Side-chain changes in a minibinder against a DUF2630 family protein

The target is a DUF2630 family protein from Actinomycetes, or possibly one domain of it: MYAGRRSDPGRHEHLTVLLDEVHSARARLESARHDKRLAEQQALRQALLDALDAYADALAAAGVPLPHRLRSEIDLYRGLRGRG

The starting design is a 93-residue minibinder: PISPEGRREFERIKRKAEREQRRVIRDVERLRRRGVSPEEVRRRAEWAADRHIDRTIRDFYRLLRKSPEAKELDLGVMLRVFWVMDKLLNEPQ

This is the structural model for those sequences.
Amino acid sequence: MYAGRRSDPGRHEHLTVLLDEVHSARARLESARHDKRLAEQQALRQALLDALDAYADALAAAGVPLPHRLRSEIDLYRGLRGRG
Amino acid sequence: PISPEGRREFERIKRKAEREQRRVIRDVERLRRRGVSPEEVRRRAEWAADRHIDRTIRDFYRLLRKSPEAKELDLGVMLRVFWVMDKLLNEPQ
Repeated sequence: MYAGRRSDPGRHEHLTVLLDEVHSARARLESARHDKRLAEQQALRQALLDALDAYADALAAAGVPLPHRLRSEIDLYRGLRGRG
Repeated sequence: PISPEGRREFERIKRKAEREQRRVIRDVERLRRRGVSPEEVRRRAEWAADRHIDRTIRDFYRLLRKSPEAKELDLGVMLRVFWVMDKLLNEPQ
């Protein structure tokens, strides 16, 4: 087992990929926000929430606190889905 | 469909959020011009962004109490608030 060159490169790359997925999901939803098909907008909101949840889970696994604004965003989208 | 009253309140919340967003951006730019350290600028910007987002979400939930059908509205302005604040905080110096 090689120990000398590995600190945490896979975790950093994984977090970067997941954050890019959040940005991509926001962009898709923003591009579709004028689309009047409500079901498509709801599916894109769910996709964004899923990406945020995956990123938040990865942060937690890395011992990194979730920024307040992302928690607020997650809470908003969950509240819009649910019984509130 | 949302009532005319609910639509007016939604537009008011939208305009208020856009004004607050511009204020946060201007305040961050002012700190940078004054030579405040990048770490302090980021901390102040995060605090301002968090407060702006919380206030806007509170306004939106107040609207939803009065007009529950408002949850069907295009939330583009809220999405843009999250998007722009995230970009502001991740923008290189």

Every structure here is computed, and every binding outcome is inferred from those models rather than measured.

The first mutant carries Y61K, and it is predicted to bind far more loosely than the starting design, which remains the running best. Tyr61, on the binder's second helix, rests against the target's Leu76. With lysine there, the binder has no reliable placement on the target, plausibly because a flexible, charged side chain covers a leucine less well than an aromatic ring does.

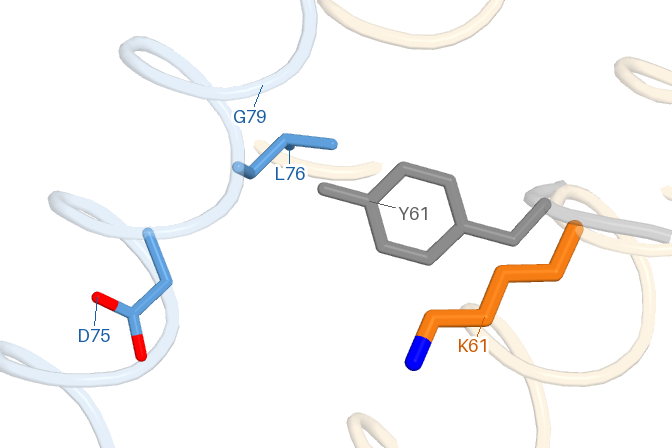
Y61K overlaid on the earlier pose, with the old side chain in gray, the new one in orange and the target's Asp75, Leu76 and Gly79 in blue. The close-ups each come from a single predicted structure, whose polar contacts are dashed; the discussion ignores those that don't recur across predictions.

With F82K, the binder likely ranks far below the running best. Phe82, on the binder's third helix, lies against the target's Glu73 and Leu76. Lysine could in principle pair with the glutamate, but no convincing complex emerges, which suggests that the ring's packing matters more.

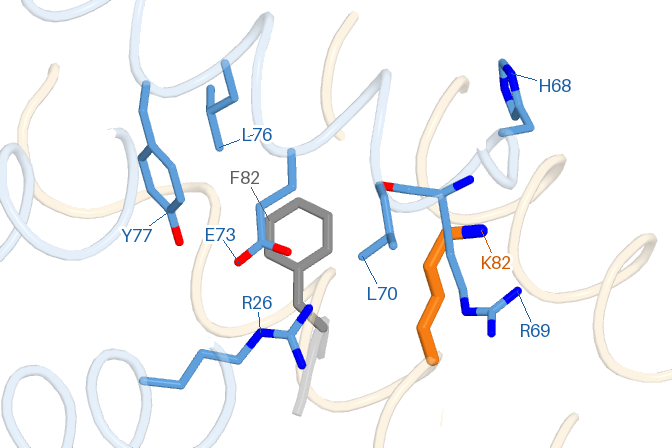
F82K overlaid on the earlier pose, near the target's Glu73, Leu76 and Tyr77.

The prediction for I57P is a large loss of affinity. The binder's Ile57 touches the target's Ser72, while the mutant's contacts are uncertain. Proline lacks the backbone hydrogen bond donor that a helix relies on, so it may distort the second helix.

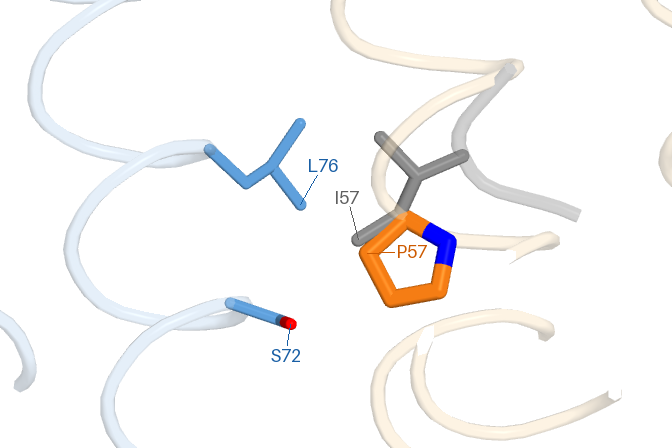
I57P beside the target's Ser72 and Leu76.

Next come F60L and D86M together, giving a much looser predicted binder than the running best. The binder's Phe60 only grazes the target's Leu76 and Leu80, whereas its Asp86 hydrogen-bonds to the target's His23 and forms salt bridges with Arg26 and Arg69. The mutant has no dependable binding position. Losing the acid between two arginines is a likely cause, though neither change is tested alone.

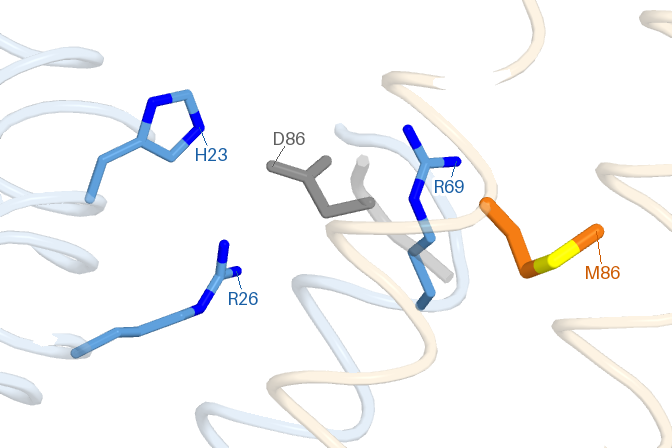
D86M overlaid on the earlier pose, with the target's His23, Arg26 and Arg69.

With M78V and F82R, the binder is expected to fall far below the running best. Both original residues reach from the third helix to the target's Leu76, and the model cannot place the mutant with confidence. A shorter side chain and a charged one probably strip away nonpolar cover, but their effects cannot be separated.

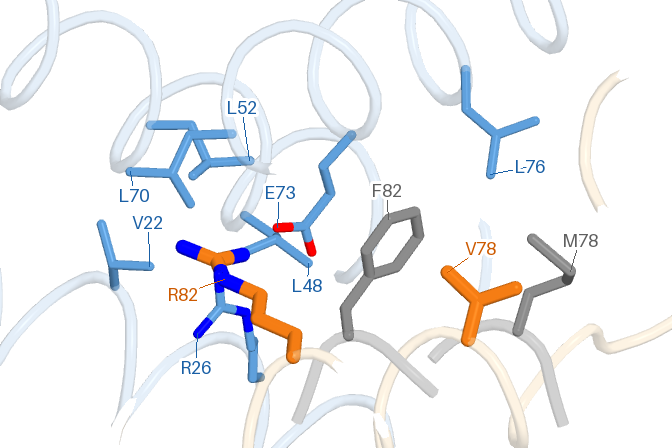
M78V and F82R overlaid on the earlier pose, near the target's Arg26, Glu73 and Leu76.

Y61V is modelled as strongly affinity-reducing. The packing of the binder's Tyr61 against the target's Leu76 again gives way to an ill-defined complex. Valine is nonpolar, so greasiness alone seems insufficient here, and what both valine and lysine lack is a broad ring.

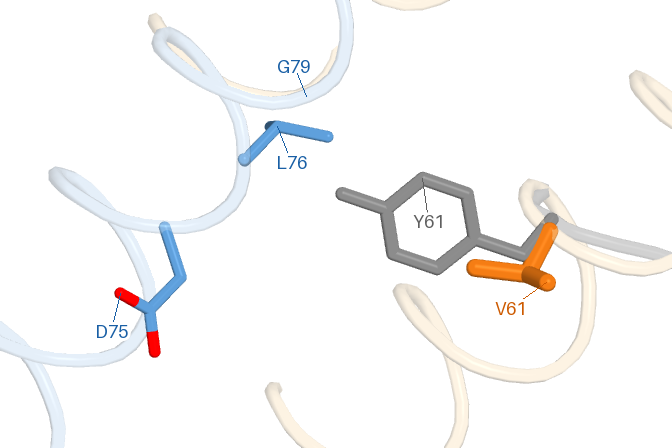
Y61V overlaid on the earlier pose, beside the target's Asp75, Leu76 and Gly79.

The F82M mutant is a looser predicted binder than the running best. Methionine offers no trustworthy replacement for the ring's contacts with the target's Glu73 and Leu76. The loss is smaller than with lysine, perhaps because methionine keeps the nonpolar character of phenylalanine while giving up its flat, rigid shape.

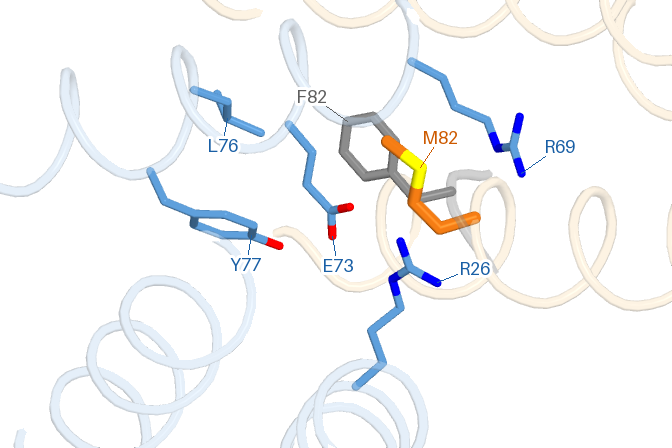
F82M among the target's Glu73, Leu76 and Tyr77.

With D74E, the binder likely ranks far beneath the running best. Asp74, on the third helix, leans on the target's Arg33, and the glutamate version finds no settled position. The charge is unchanged and the side chain is only one carbon longer, so the contacts do not explain so large a drop.

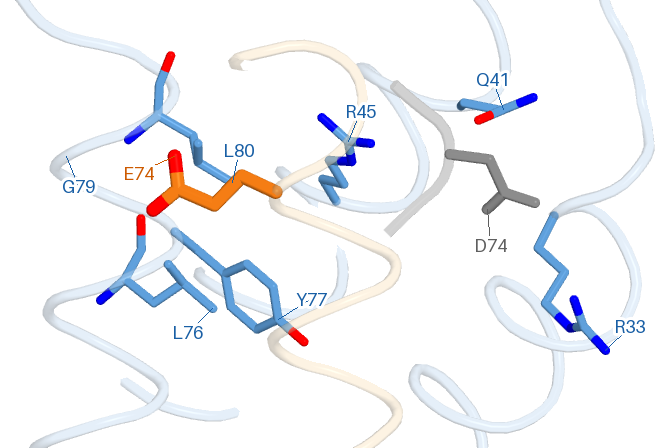
D74E overlaid on the earlier pose, with the target's Arg33, Gln41 and Arg45.

For G76Y, the computed effect is a steep fall in affinity. The binder's Gly76 just brushes the target's Glu30 and Arg33, and with tyrosine the docking becomes uncertain. There may be no room for a large ring where the third helix passes these residues.

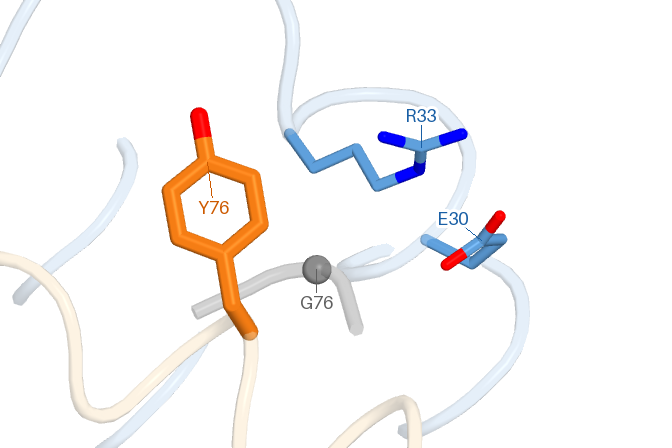
G76Y overlaid on the earlier pose, next to the target's Glu30 and Arg33.

The change under test is now D50L, and the result is predicted to bind much more weakly than the running best. Asp50, on the second helix, sits against the target's His68, while the leucine mutant has no clear binding mode. A small acid may suit the polar histidine ring better than a hydrocarbon does.

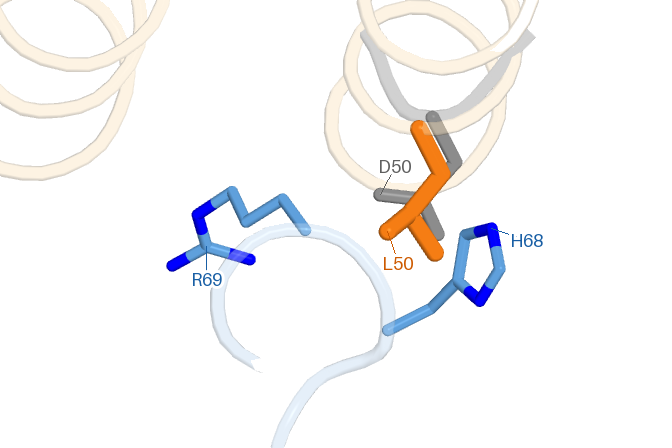
D50L overlaid on the earlier pose, by the target's His68 and Arg69.

With L89V, the binder is predicted to rank above the running best. Leucine and valine at this third-helix position both press against the target's Arg69, and elsewhere the binder's Ile57 loses its packing with the target's Ser72. The smaller side chain may let the binder settle differently, but the contacts give no clear reason for the gain. L89V is carried forward.

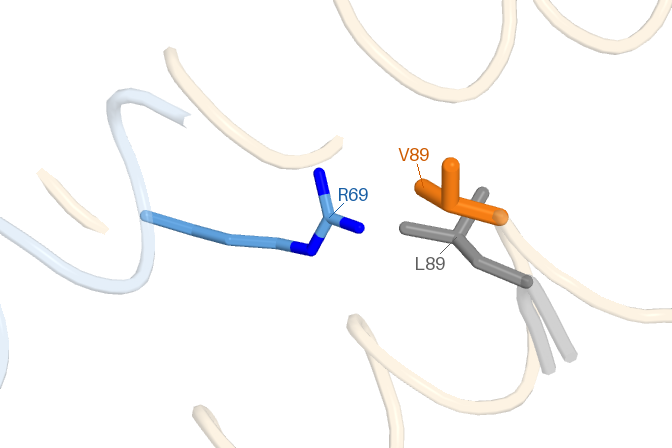
L89V beside the target's Arg69.

On this new background, D50W is predicted to cut affinity sharply. The binder's Asp50 still meets the target's His68 in the running best, but tryptophan leaves the complex unresolved. Like leucine, it adds bulk and removes a negative charge, and either could be responsible.

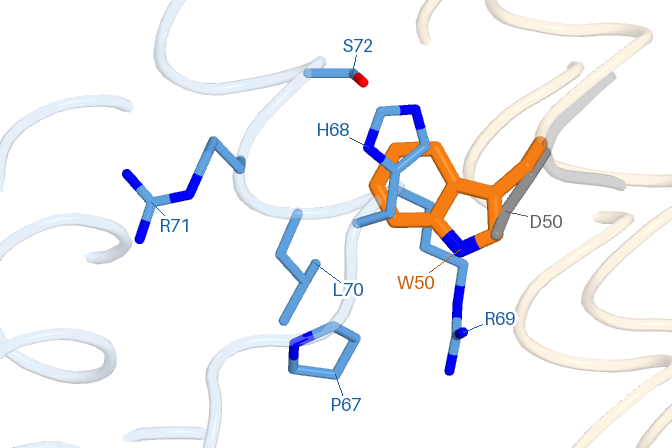
D50W overlaid on the earlier pose, near the target's His68, Arg69 and Ser72.

D50L is then evaluated alongside Val89, and the mutant is a far looser predicted binder than the running best. Trading away the aspartate that touches the target's His68 once more yields no reliable complex, so the preference appears to hold in both backgrounds. Asp50 stays.

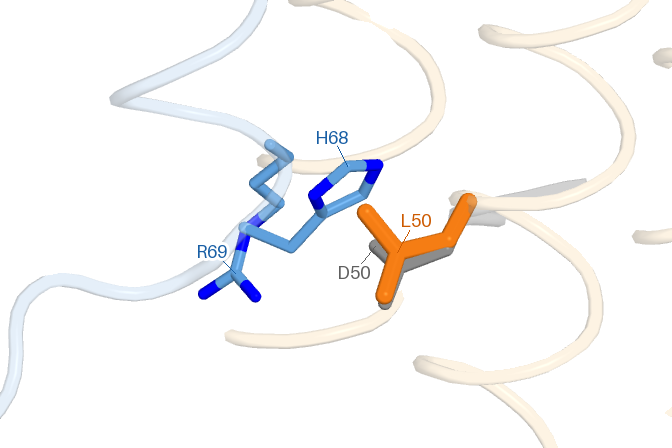
D50L in the Val89 design, overlaid on the earlier pose with the target's His68 and Arg69.

With I57L and W83F, the binder is expected to outrank the running best. Its Ile57 has only a glancing contact with the target's Ser72, whereas Leu57 packs against the target's Leu76. On the third helix, Trp83 contacts the target's Ala27 and Glu30, and Phe83 keeps both and adds Arg26. Leucine, unlike proline, suits a helix, and the smaller ring may fit its site more snugly, but neither change can be credited alone. Both join the running best.

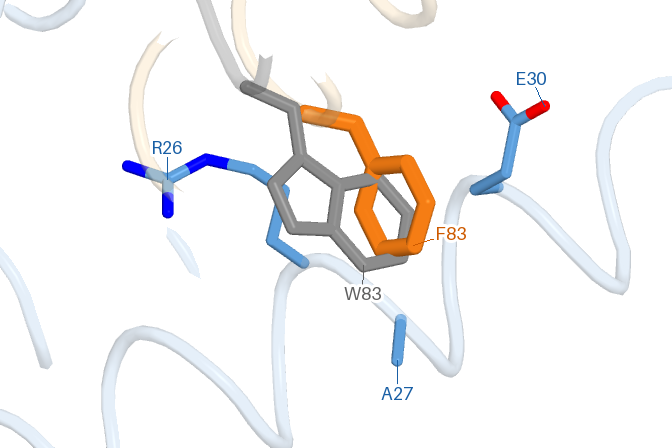
W83F with the target's Arg26, Ala27 and Glu30.

L79D comes out as affinity-enhancing in the predictions. Leu79, on the third helix, lies against the target's Leu29 and Arg33. Aspartate keeps the Leu29 contact while adding a salt bridge to the target's Arg45 and a hydrogen bond to its Tyr77, and the binder's Arg80 now rests on Arg33 instead. The acid probably helps by satisfying polar partners that leucine cannot, and it is kept.

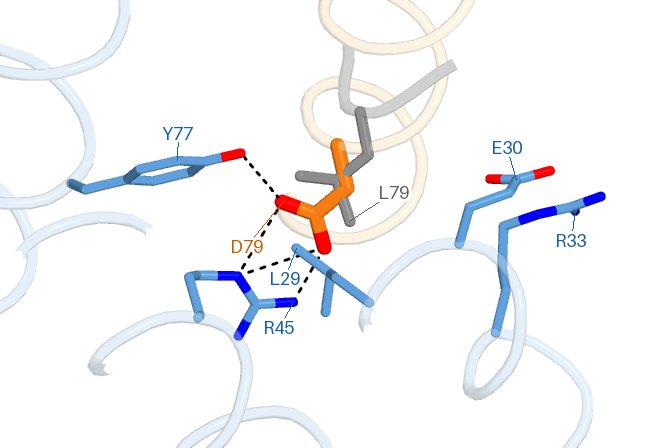
L79D among the target's Leu29, Arg33, Arg45 and Tyr77.

The D74V mutant is a tighter predicted binder than the running best, and takes its place. In this background, neither aspartate nor valine at position 74 holds a steady contact with the target. The additions lie elsewhere: the binder's Leu64 meets the target's Leu80, and the binder's Glu72 touches the target's Leu38 and hydrogen-bonds to its Gln42. The effect looks indirect, and the contacts leave open why valine helps here when glutamate hurts in the starting design.

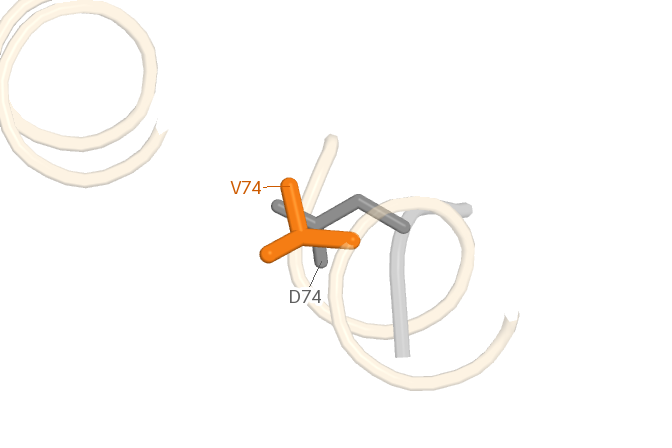
D74V, with no target residue close enough to be drawn.

The overall best design combines I57L, D74V, L79D, W83F and L89V. It has a confidently modelled interface and is predicted to bind far better than the start.

Its sequence is: PISPEGRREFERIKRKAEREQRRVIRDVERLRRRGVSPEEVRRRAEWAADRHIDRTLRDFYRLLRKSPEAKELVLGVMDRVFFVMDKLVNEPQ

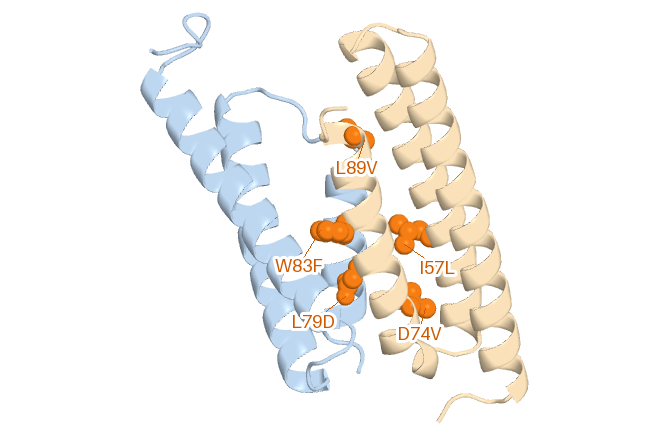
The whole final complex, with the target in pale blue, the binder in pale orange and the side chains that differ from the start as orange spheres.

The predictions favor a binder whose second and third helices surround the target's Leu76 with nonpolar side chains, here Leu57, Tyr61, Leu75, Met78 and Phe82. The aromatic rings at binder positions 61 and 82 outperform every replacement tried. Further packing comes from the binder's Phe83 against the target's Arg26 and Glu30, and from its Ile53 and compact Val89 against the target's Arg69.

Around that core, the models favor acids facing the target's arginines. The binder's Glu72 and Asp79 pair with the target's Arg45, its Asp86 with Arg26 and Arg69, and its Glu46 with Arg69. The target's His68 is met by the binder's Asp50 and Asp54, and the target's Glu30 by the binder's Arg80. At binder position 74, valine is preferred in the final context despite having no steady partner.

The predictions argue against positive charge at binder positions 61 and 82, bulky nonpolar residues at 50, proline at 57, a large ring at 76 and glutamate at 74. Removing the acid at 86 also looks risky, although that evidence comes from a double change.